Interviewer: Which surface of the target does the binder cover?

Designer: The target is a bacterial DUF1905 domain-containing protein, and the binder, a nanobody, lies across several of its loops and an adjoining stretch of strand. The structures and binding effects we discuss may be plausible, but all are computed, not measured.

Interviewer: The target sequence is: MNNKTYEFIAEIKKVPDIDGAYIEFPYDIKQEFGKGRVKVSATFNGESYNGSLVNMGLKNEDGSICYIIGIRKDIRQKINKQVGEKIKVTIKERE

The starting nanobody is: EVQLVESGGGVVQPGGSLRLSCVASRIIVRTRAMAWYRQTPGNQRDWLATIYVGDYTDYADSVKGRFTVSRDNAKNTVYLQMNSLRPEDTALYYCRDLPEGYWGQGTLVTVSS

In silico complex, binder last:
């Protein structure tokens, strides 16, 4: 298990045609964690959320896999942020 | 254009099982997260299950342990195996491509005695 804490700024992106959103993880999770899916403890502007880094099938501009984590509507409401806005994200692997 | 075609719905007694199928065209299901939703009249579509690239799966609490999402890459098809069906599982069931948000037309499941 990787004990590293990742901290970065990310834009809230919209899942098309439903009230869903995600943020992009700017690192390669296979290199960082040795896995294709990682359970994580995250914070979004300090608000805690347990989720997973997953491959949804998106690609970065360079063709590499773009890994994502979902950000629920209730969390977006608590931090008063909407799709298109930038937030501070922290991520740490969990069991 | 991308098409998702659900099938396998029908009428079943409580406690029964059904397997839904979602055949995709113009996308390859192996390379995409695919999900199942259901909708009852007057309500929003509820998320049920997702299968991610690499075959990792996630489920809504209401169906965990009863429903299983899977895929057959050779047939470009995603499945939802529904066991221990209850009357509250009566709904129109939809397949969805998560990266681009395509929907199928839905297949009706009715659970009644």
């Amino acid at each position: 298990m990787n004990n590293k804490t990742y901290e970065f700024i990310a834009e809230i992106k919209k899942v098309p045609d439903i009230d869903g959103a995600y943020i992009e993880f700017p690192y390669d999770i296979k290199q960082e964690f040795g896995k294709g899916r990682v359970k994580v403890s995250a914070t979004f502007n300090g608000e805690s959320y347990n989720g997973s880094l997953v491959n949804m099938g998106l690609k970065n501009e360079d063709g590499s896999i773009c890994y994502i984590i979902g950000i629920r509507k209730d969390i977006r409401q608590k931090i008063n942020k909407q799709v298109g806005e930038k937030i501070k994200v922290t991520i740490k692997e969990r069991e | 254009e991308v098409q998702l075609v659900e099938s396998g719905g029908g009428v079943v007694q409580p406690g029964g099982s059904l397997r839904l199928s979602c055949v995709a065209s113009r996308i390859i299901v192996r390379t995409r997260a695919m999900a199942w939703y259901r909708q009852t009249p007057g309500n929003q579509r509820d998320w049920l299950a997702t299968i991610y690239v690499g075959d990792y799966t996630d489920y809504a609490d209401s169906v965990k342990g009863r429903f299983t999402v899977s895929r057959d890459n050779a047939k470009n098809t995603v499945y939802l195996q529904m066991n221990s069906l209850r009357p509250e599982d009566t709904a129109l069931y939809y397949c969805r491509d998560l990266p681009e948000g395509y929907w199928g037309q839905g297949t009706l499941v009715t659970v009644s005695s």

Numbering runs sequentially along each chain, without an antibody scheme, and every edit is to the nanobody. What happens with Ala33 to Leu and Arg96 to Lys?

Designer: Ala33, in CDR1, rests against target Met56, and their backbones share a hydrogen bond. Arg96, in CDR3, hydrogen-bonds to the backbone of target Pro16 and lies against Ile18. The pair is predicted to destabilize the complex severely, leaving no reliable pose. Leucine may crowd the backbone pairing, or lysine may lack arginine's reach. The start remains our working design.

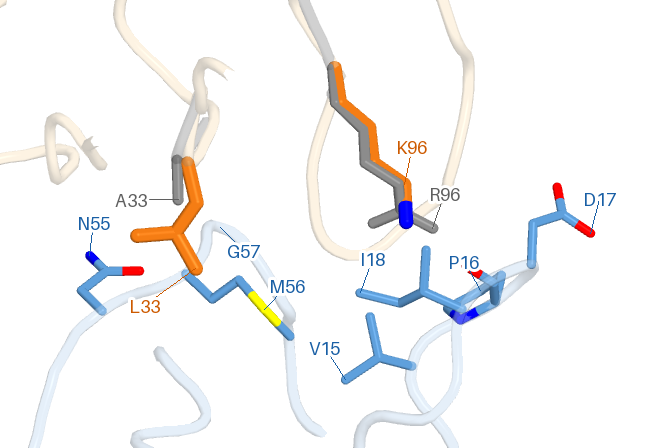
Ala33 to Leu and Arg96 to Lys overlaid on the earlier pose near target Pro16 and Met56, with old side chains gray, new ones orange and target residues blue. Each close-up shows one of several predicted models, with close polar atoms joined by dashes; the text counts only contacts that most of the models share.

Interviewer: What about Arg32 to Thr with Pro99 to Val?

Designer: Arg32, in CDR1, grazes target Met56 and Gly57, while Pro99, in CDR3, sits against both. Predicted binding is weaker, so neither edit stays. Thr32 only brushes Met56, and Val99 meets target Gly57 and Leu58 but not Met56. Losing proline's rigid ring may loosen the loop.

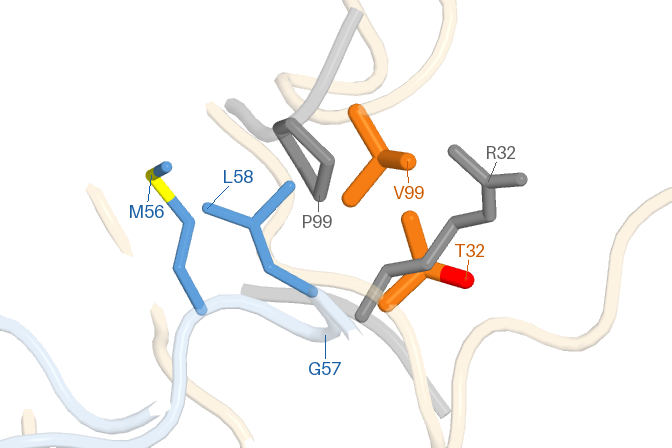
Arg32 to Thr and Pro99 to Val beside target Met56, Gly57 and Leu58.

Interviewer: And Ala33 to Thr with Tyr52 to Asn?

Designer: Ala33 pairs with target Met56, and Tyr52, in CDR2, covers target Val54. This design comes out far behind in the prediction, without a dependable placement. Threonine adds a branch, perhaps in tight quarters, and asparagine offers valine little nonpolar surface.

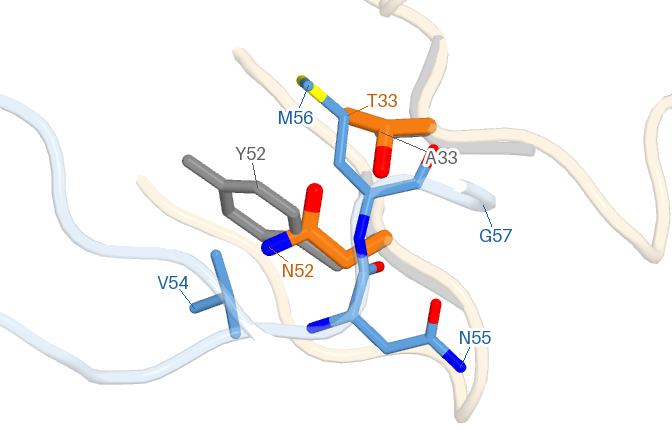
Ala33 to Thr and Tyr52 to Asn overlaid on the earlier pose near target Val54 and Met56.

Interviewer: Suppose we take Tyr52 to Arg and Pro99 to Trp?

Designer: Those residues cover target Val54 and the Met56–Gly57 stretch, respectively. The calculation strongly disfavors the pair and settles on no arrangement. A charge beside valine could be costly, as could a bulky ring replacing compact proline.

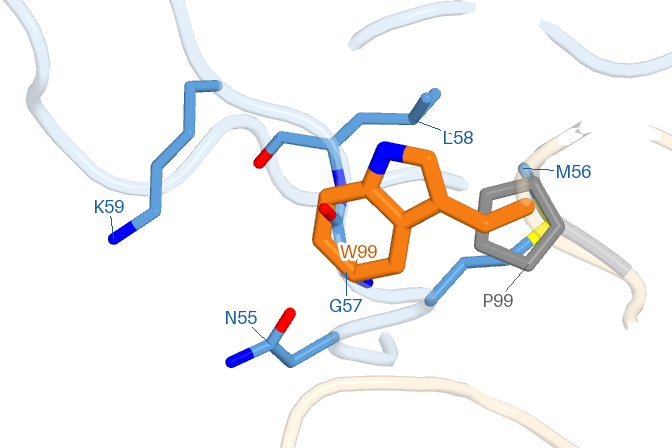
Pro99 to Trp overlaid on the earlier pose near target Met56, Gly57 and Leu58.

Interviewer: How does Arg32 to Leu fare with Arg96 to Lys?

Designer: Arg32 hardly meets the target, whereas Arg96 holds the target's Pro16 backbone. The design is far inferior by the score, and its pose is uncertain. Both designs with Lys96 fare badly, suggesting that positive charge alone cannot replace arginine, though neither isolates that edit.

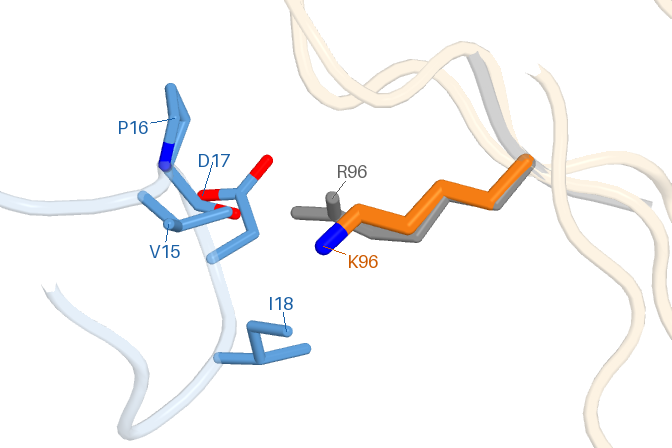
Arg96 to Lys overlaid on the earlier pose near target Pro16 and Ile18.

Interviewer: Take Tyr52 to Met, Leu98 to Trp and Gly101 to Tyr.

Designer: Tyr52 lies on target Val54. In CDR3, Leu98 touches target Met56, and Gly101 skims Pro16 and Asp17. Predicted binding is much weaker, with no trustworthy pose. Two large new rings may overfill the space around CDR3, or Tyr52's ring may be missed.

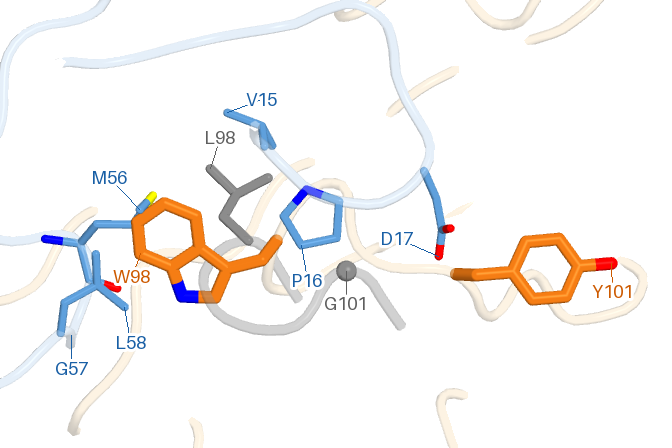
Leu98 to Trp and Gly101 to Tyr overlaid on the earlier pose near target Pro16, Asp17 and Met56.

Interviewer: What of Arg30 to Glu with Leu98 to Tyr?

Designer: Arg30, in CDR1, has no lasting target contact, and Leu98 leans on target Met56. The pair is predicted to stabilize the complex and becomes the working design. Tyr98 reaches target Val15 as well as Met56, while Pro99 trades Met56 for target Leu58. The ring may help by spanning two loops, though Glu30, still without steady contact, could contribute through charge.

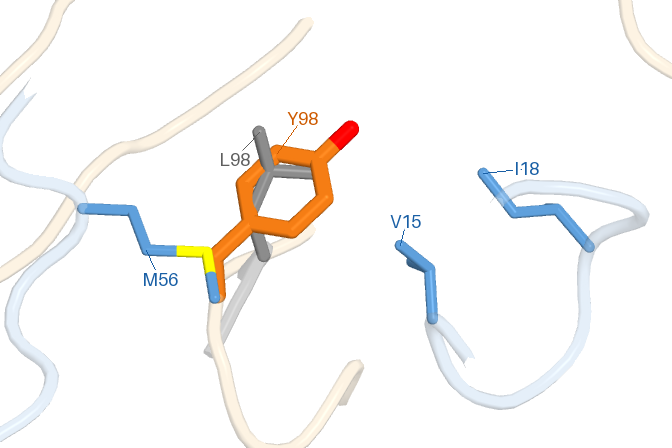
Leu98 to Tyr among target Val15, Ile18 and Met56.

Interviewer: Then Ala33 to Leu, Tyr56 to Arg and Arg96 to Asn?

Designer: Ala33 and Arg96 bond to the target backbone at Met56 and Pro16. Tyr56, in CDR2, lies against target Gly36 and Arg37. This combination is heavily disfavored by the calculation and finds no clear pose. It may disturb both backbone bonds, and it puts a positive charge near target Arg37.

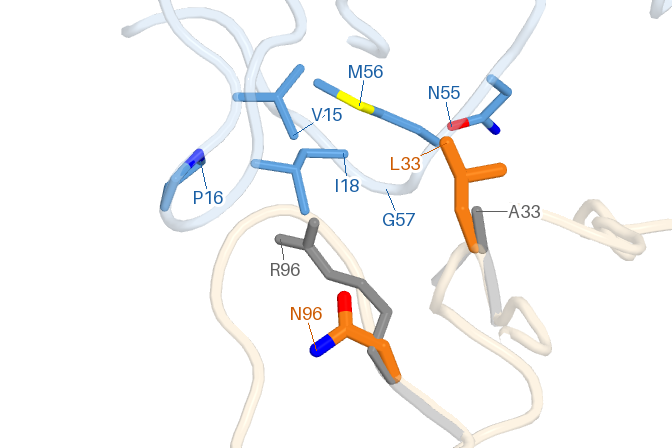
Ala33 to Leu and Arg96 to Asn overlaid on the earlier pose near target Pro16 and Met56.

Interviewer: How about Val53 to Gln with Tyr56 to Trp?

Designer: Val53, in CDR2, nestles against target Asn55 with a backbone-to-backbone hydrogen bond, and Tyr56 covers target Gly36 and Arg37. The design falls far behind in the prediction, its placement unresolved. Both replacements are larger, so either might push CDR2 out of position.

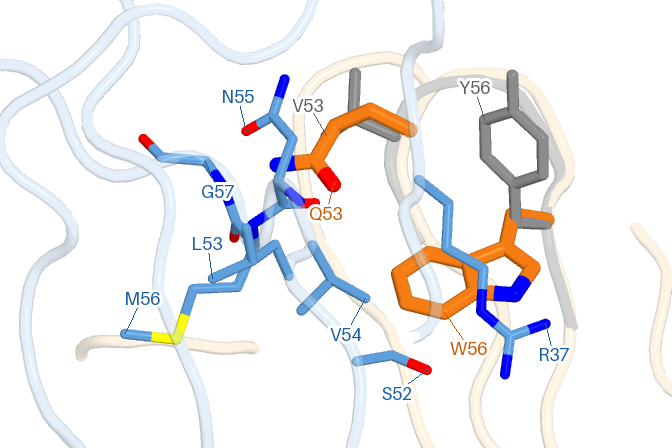
Val53 to Gln and Tyr56 to Trp overlaid on the earlier pose near target Arg37 and Asn55.

Interviewer: And Thr31 to Tyr, Ala33 to Val and Glu100 to Gly?

Designer: Thr31, in CDR1, brushes target Gly57, Ala33 pairs with Met56, and Glu100, in CDR3, grazes Pro16. These edits are predicted to destabilize the complex greatly, and no convincing pose emerges. Every design enlarging Ala33 has fared badly, which suggests limited room, although other edits always accompany it.

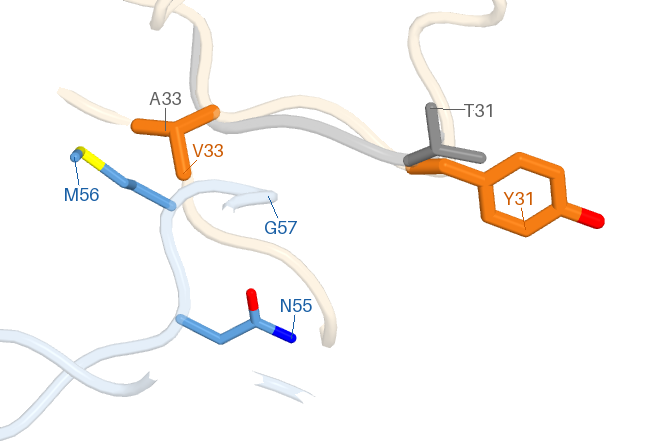
Thr31 to Tyr and Ala33 to Val overlaid on the earlier pose near target Met56 and Gly57.

Interviewer: What follows from Arg32 to Gln, Thr57 to Ser and Glu100 to Asp?

Designer: All three touch the target only lightly: Arg32 at Met56 and Gly57, CDR2's Thr57 at Arg37, and Glu100 at Pro16. By the score this design is far inferior, with no assured pose. The contacts don't explain so large a loss.

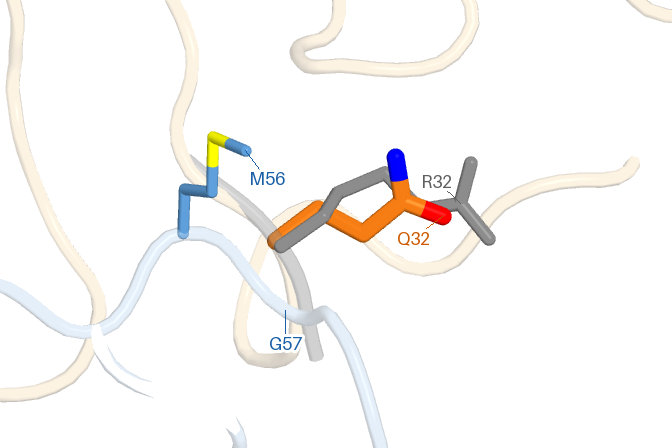
Arg32 to Gln beside target Met56 and Gly57.

Interviewer: Consider Asp58 to Tyr with Gly101 to Ala.

Designer: Asp58, in CDR2, forms a salt bridge with target Arg37, and Gly101 just reaches target Asp17. Predicted binding is stronger, and both edits join the working design. Tyr58 hydrogen-bonds to target Arg37 and Ser52, and Ala101 settles against Pro16 and Asp17. Framework Trp103 gains packing and a hydrogen bond with target Asp17. Tyrosine's reach and alanine's added methyl could each help outweigh the lost salt bridge.

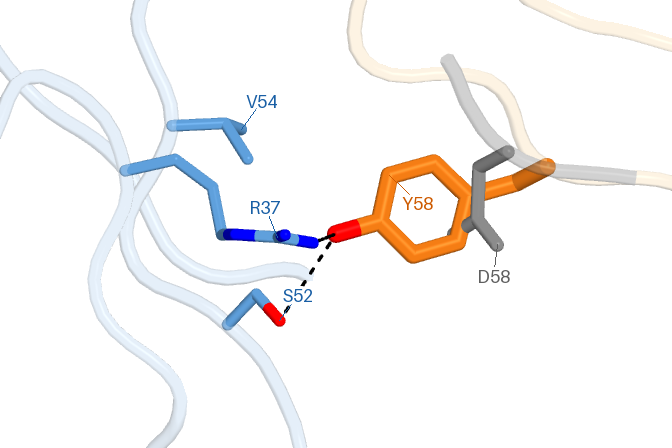
Asp58 to Tyr near target Arg37, Ser52 and Val54.

Interviewer: What about Thr31 to Gly and Tyr98 to Phe?

Designer: Thr31 skims target Gly57, and Tyr98 now rests on Met56. The two designs come out about level in the prediction, so the working design stands. Gly31 still grazes Gly57, Phe98 contacts target Val15 and Met56, and Tyr58 picks up target Val54. Neither Thr31's side chain nor Tyr98's hydroxyl seems essential.

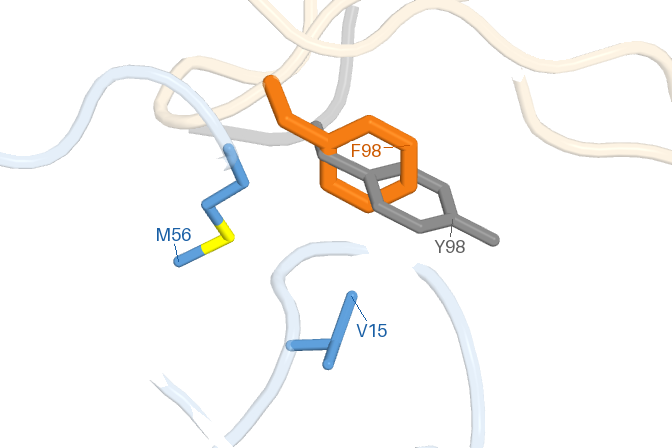
Tyr98 to Phe beside target Val15 and Met56.

Interviewer: And Tyr56 to Glu with Arg96 to Phe?

Designer: Tyr56 lies along target Arg37, and Arg96 bonds to the target's Pro16 backbone. The pair is strongly disfavored by the calculation, which cannot place the binder reliably. Phenylalanine's side chain cannot donate that bond, and glutamate, though opposite in charge to Arg37, gives up the ring's packing surface.

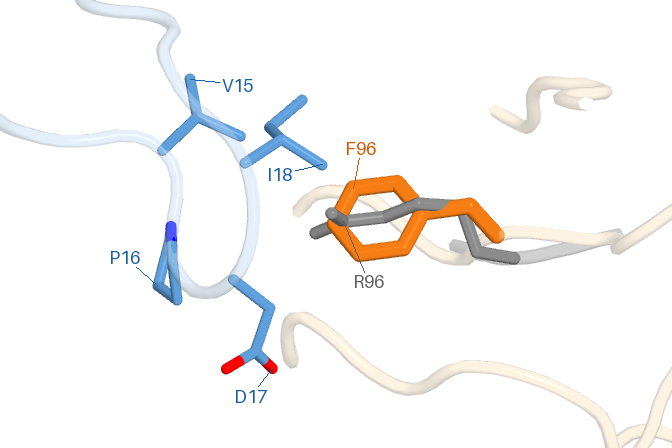
Arg96 to Phe near target Pro16 and Ile18.

Interviewer: How do Val53 to Ile and Pro99 to Val do?

Designer: Val53 pairs with target Asn55, and Pro99 touches target Leu58. Predicted binding is far weaker, and the pose becomes doubtful. Val99 kept a pose earlier, so isoleucine's extra carbon may be crowding the Asn55 site, but the surrounding sequence differs too.

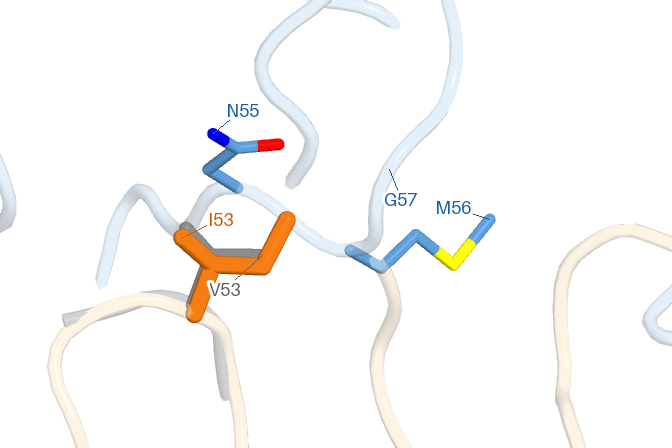
Val53 to Ile near target Asn55 and Met56.

Interviewer: Suppose we combine Tyr52 to Arg and Tyr56 to Arg?

Designer: Tyr52 covers target Val54 and Met56, and Tyr56 meets target Arg37. This design comes out far behind in the prediction, lacking a settled pose. Losing both rings probably costs packing, and target Arg37 may repel the added charges.

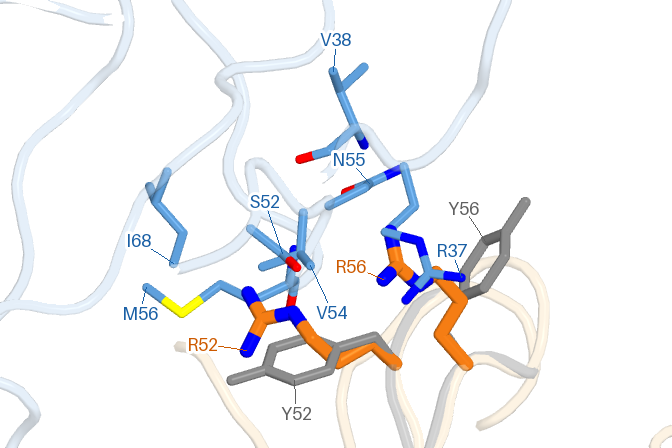
Tyr52 to Arg and Tyr56 to Arg overlaid on the earlier pose near target Arg37, Val54 and Met56.

Interviewer: What about Arg32 to Thr, Tyr98 to Leu and Glu100 to Lys?

Designer: Arg32 brushes target Met56 and Gly57, Tyr98 rests on Met56, and Glu100 has no steady partner. The design is superior by the score, and all three edits stay. Thr32 hydrogen-bonds to the Met56 backbone, Leu98 keeps the Met56 contact, and Pro99 regains it. Lys100 finds no steady partner either, and Trp103 loses its packing on target Asp17. The new bond may help, but Thr32 lacked it in the design with Val99, so it seems to depend on context.

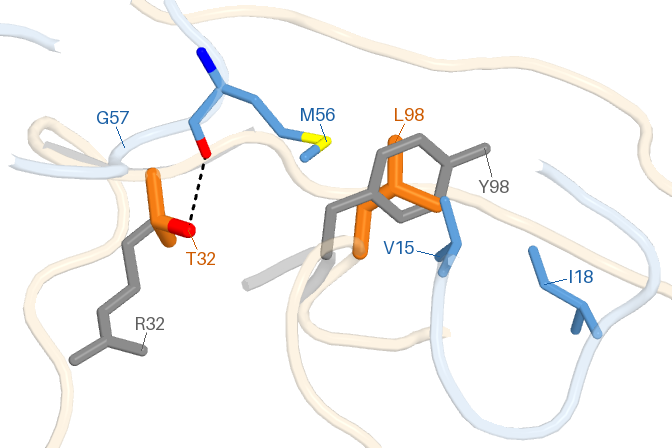
Tyr98 to Leu and Arg32 to Thr near target Val15, Met56 and Gly57.

Interviewer: Which design is best overall?

Designer: That one. Its modelled interface is confident and its predicted binding far stronger than the start's. It carries Glu30, Thr32, Tyr58, Lys100 and Ala101, with position 98 back to leucine.

The final sequence is: EVQLVESGGGVVQPGGSLRLSCVASRIIVETTAMAWYRQTPGNQRDWLATIYVGDYTYYADSVKGRFTVSRDNAKNTVYLQMNSLRPEDTALYYCRDLPKAYWGQGTLVTVSS

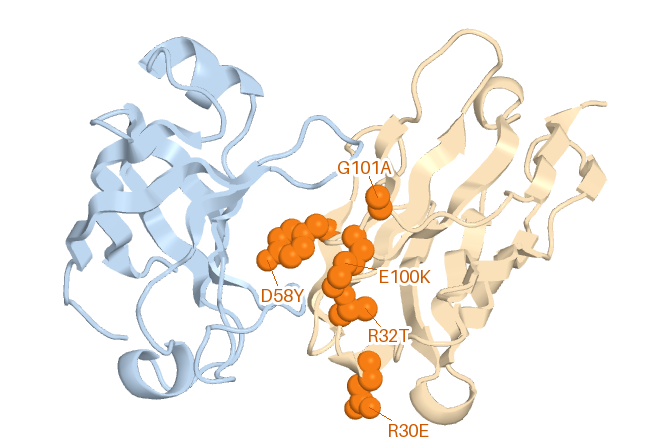
The whole final complex, with the target pale blue, the binder pale orange and side chains differing from the start as orange spheres.

Interviewer: So what does this target want from a binder?

Designer: The predictions favor backbone pairing with target Asn55 and Met56, made by compact Val53 and Ala33 and supplemented by Thr32. Around Met56 they favor nonpolar packing from Pro99 and position 98, where leucine, tyrosine and phenylalanine all serve.

They also favor tyrosines in CDR2: Tyr52 over target Val54 and Met56, Tyr56 against Gly36 and Arg37, and Tyr58 bonding to Arg37 and Ser52. At the target's Pro16 loop, they favor Arg96 for the backbone bond and small Ala101 for packing, with framework Tyr37 and Trp103 covering target Ile18.

They disfavor designs that enlarge Ala33 or Val53, or replace Tyr52, Tyr56, Arg96 or Pro99. Since every edit comes with others, these are patterns across designs, and no single residue's effect is established.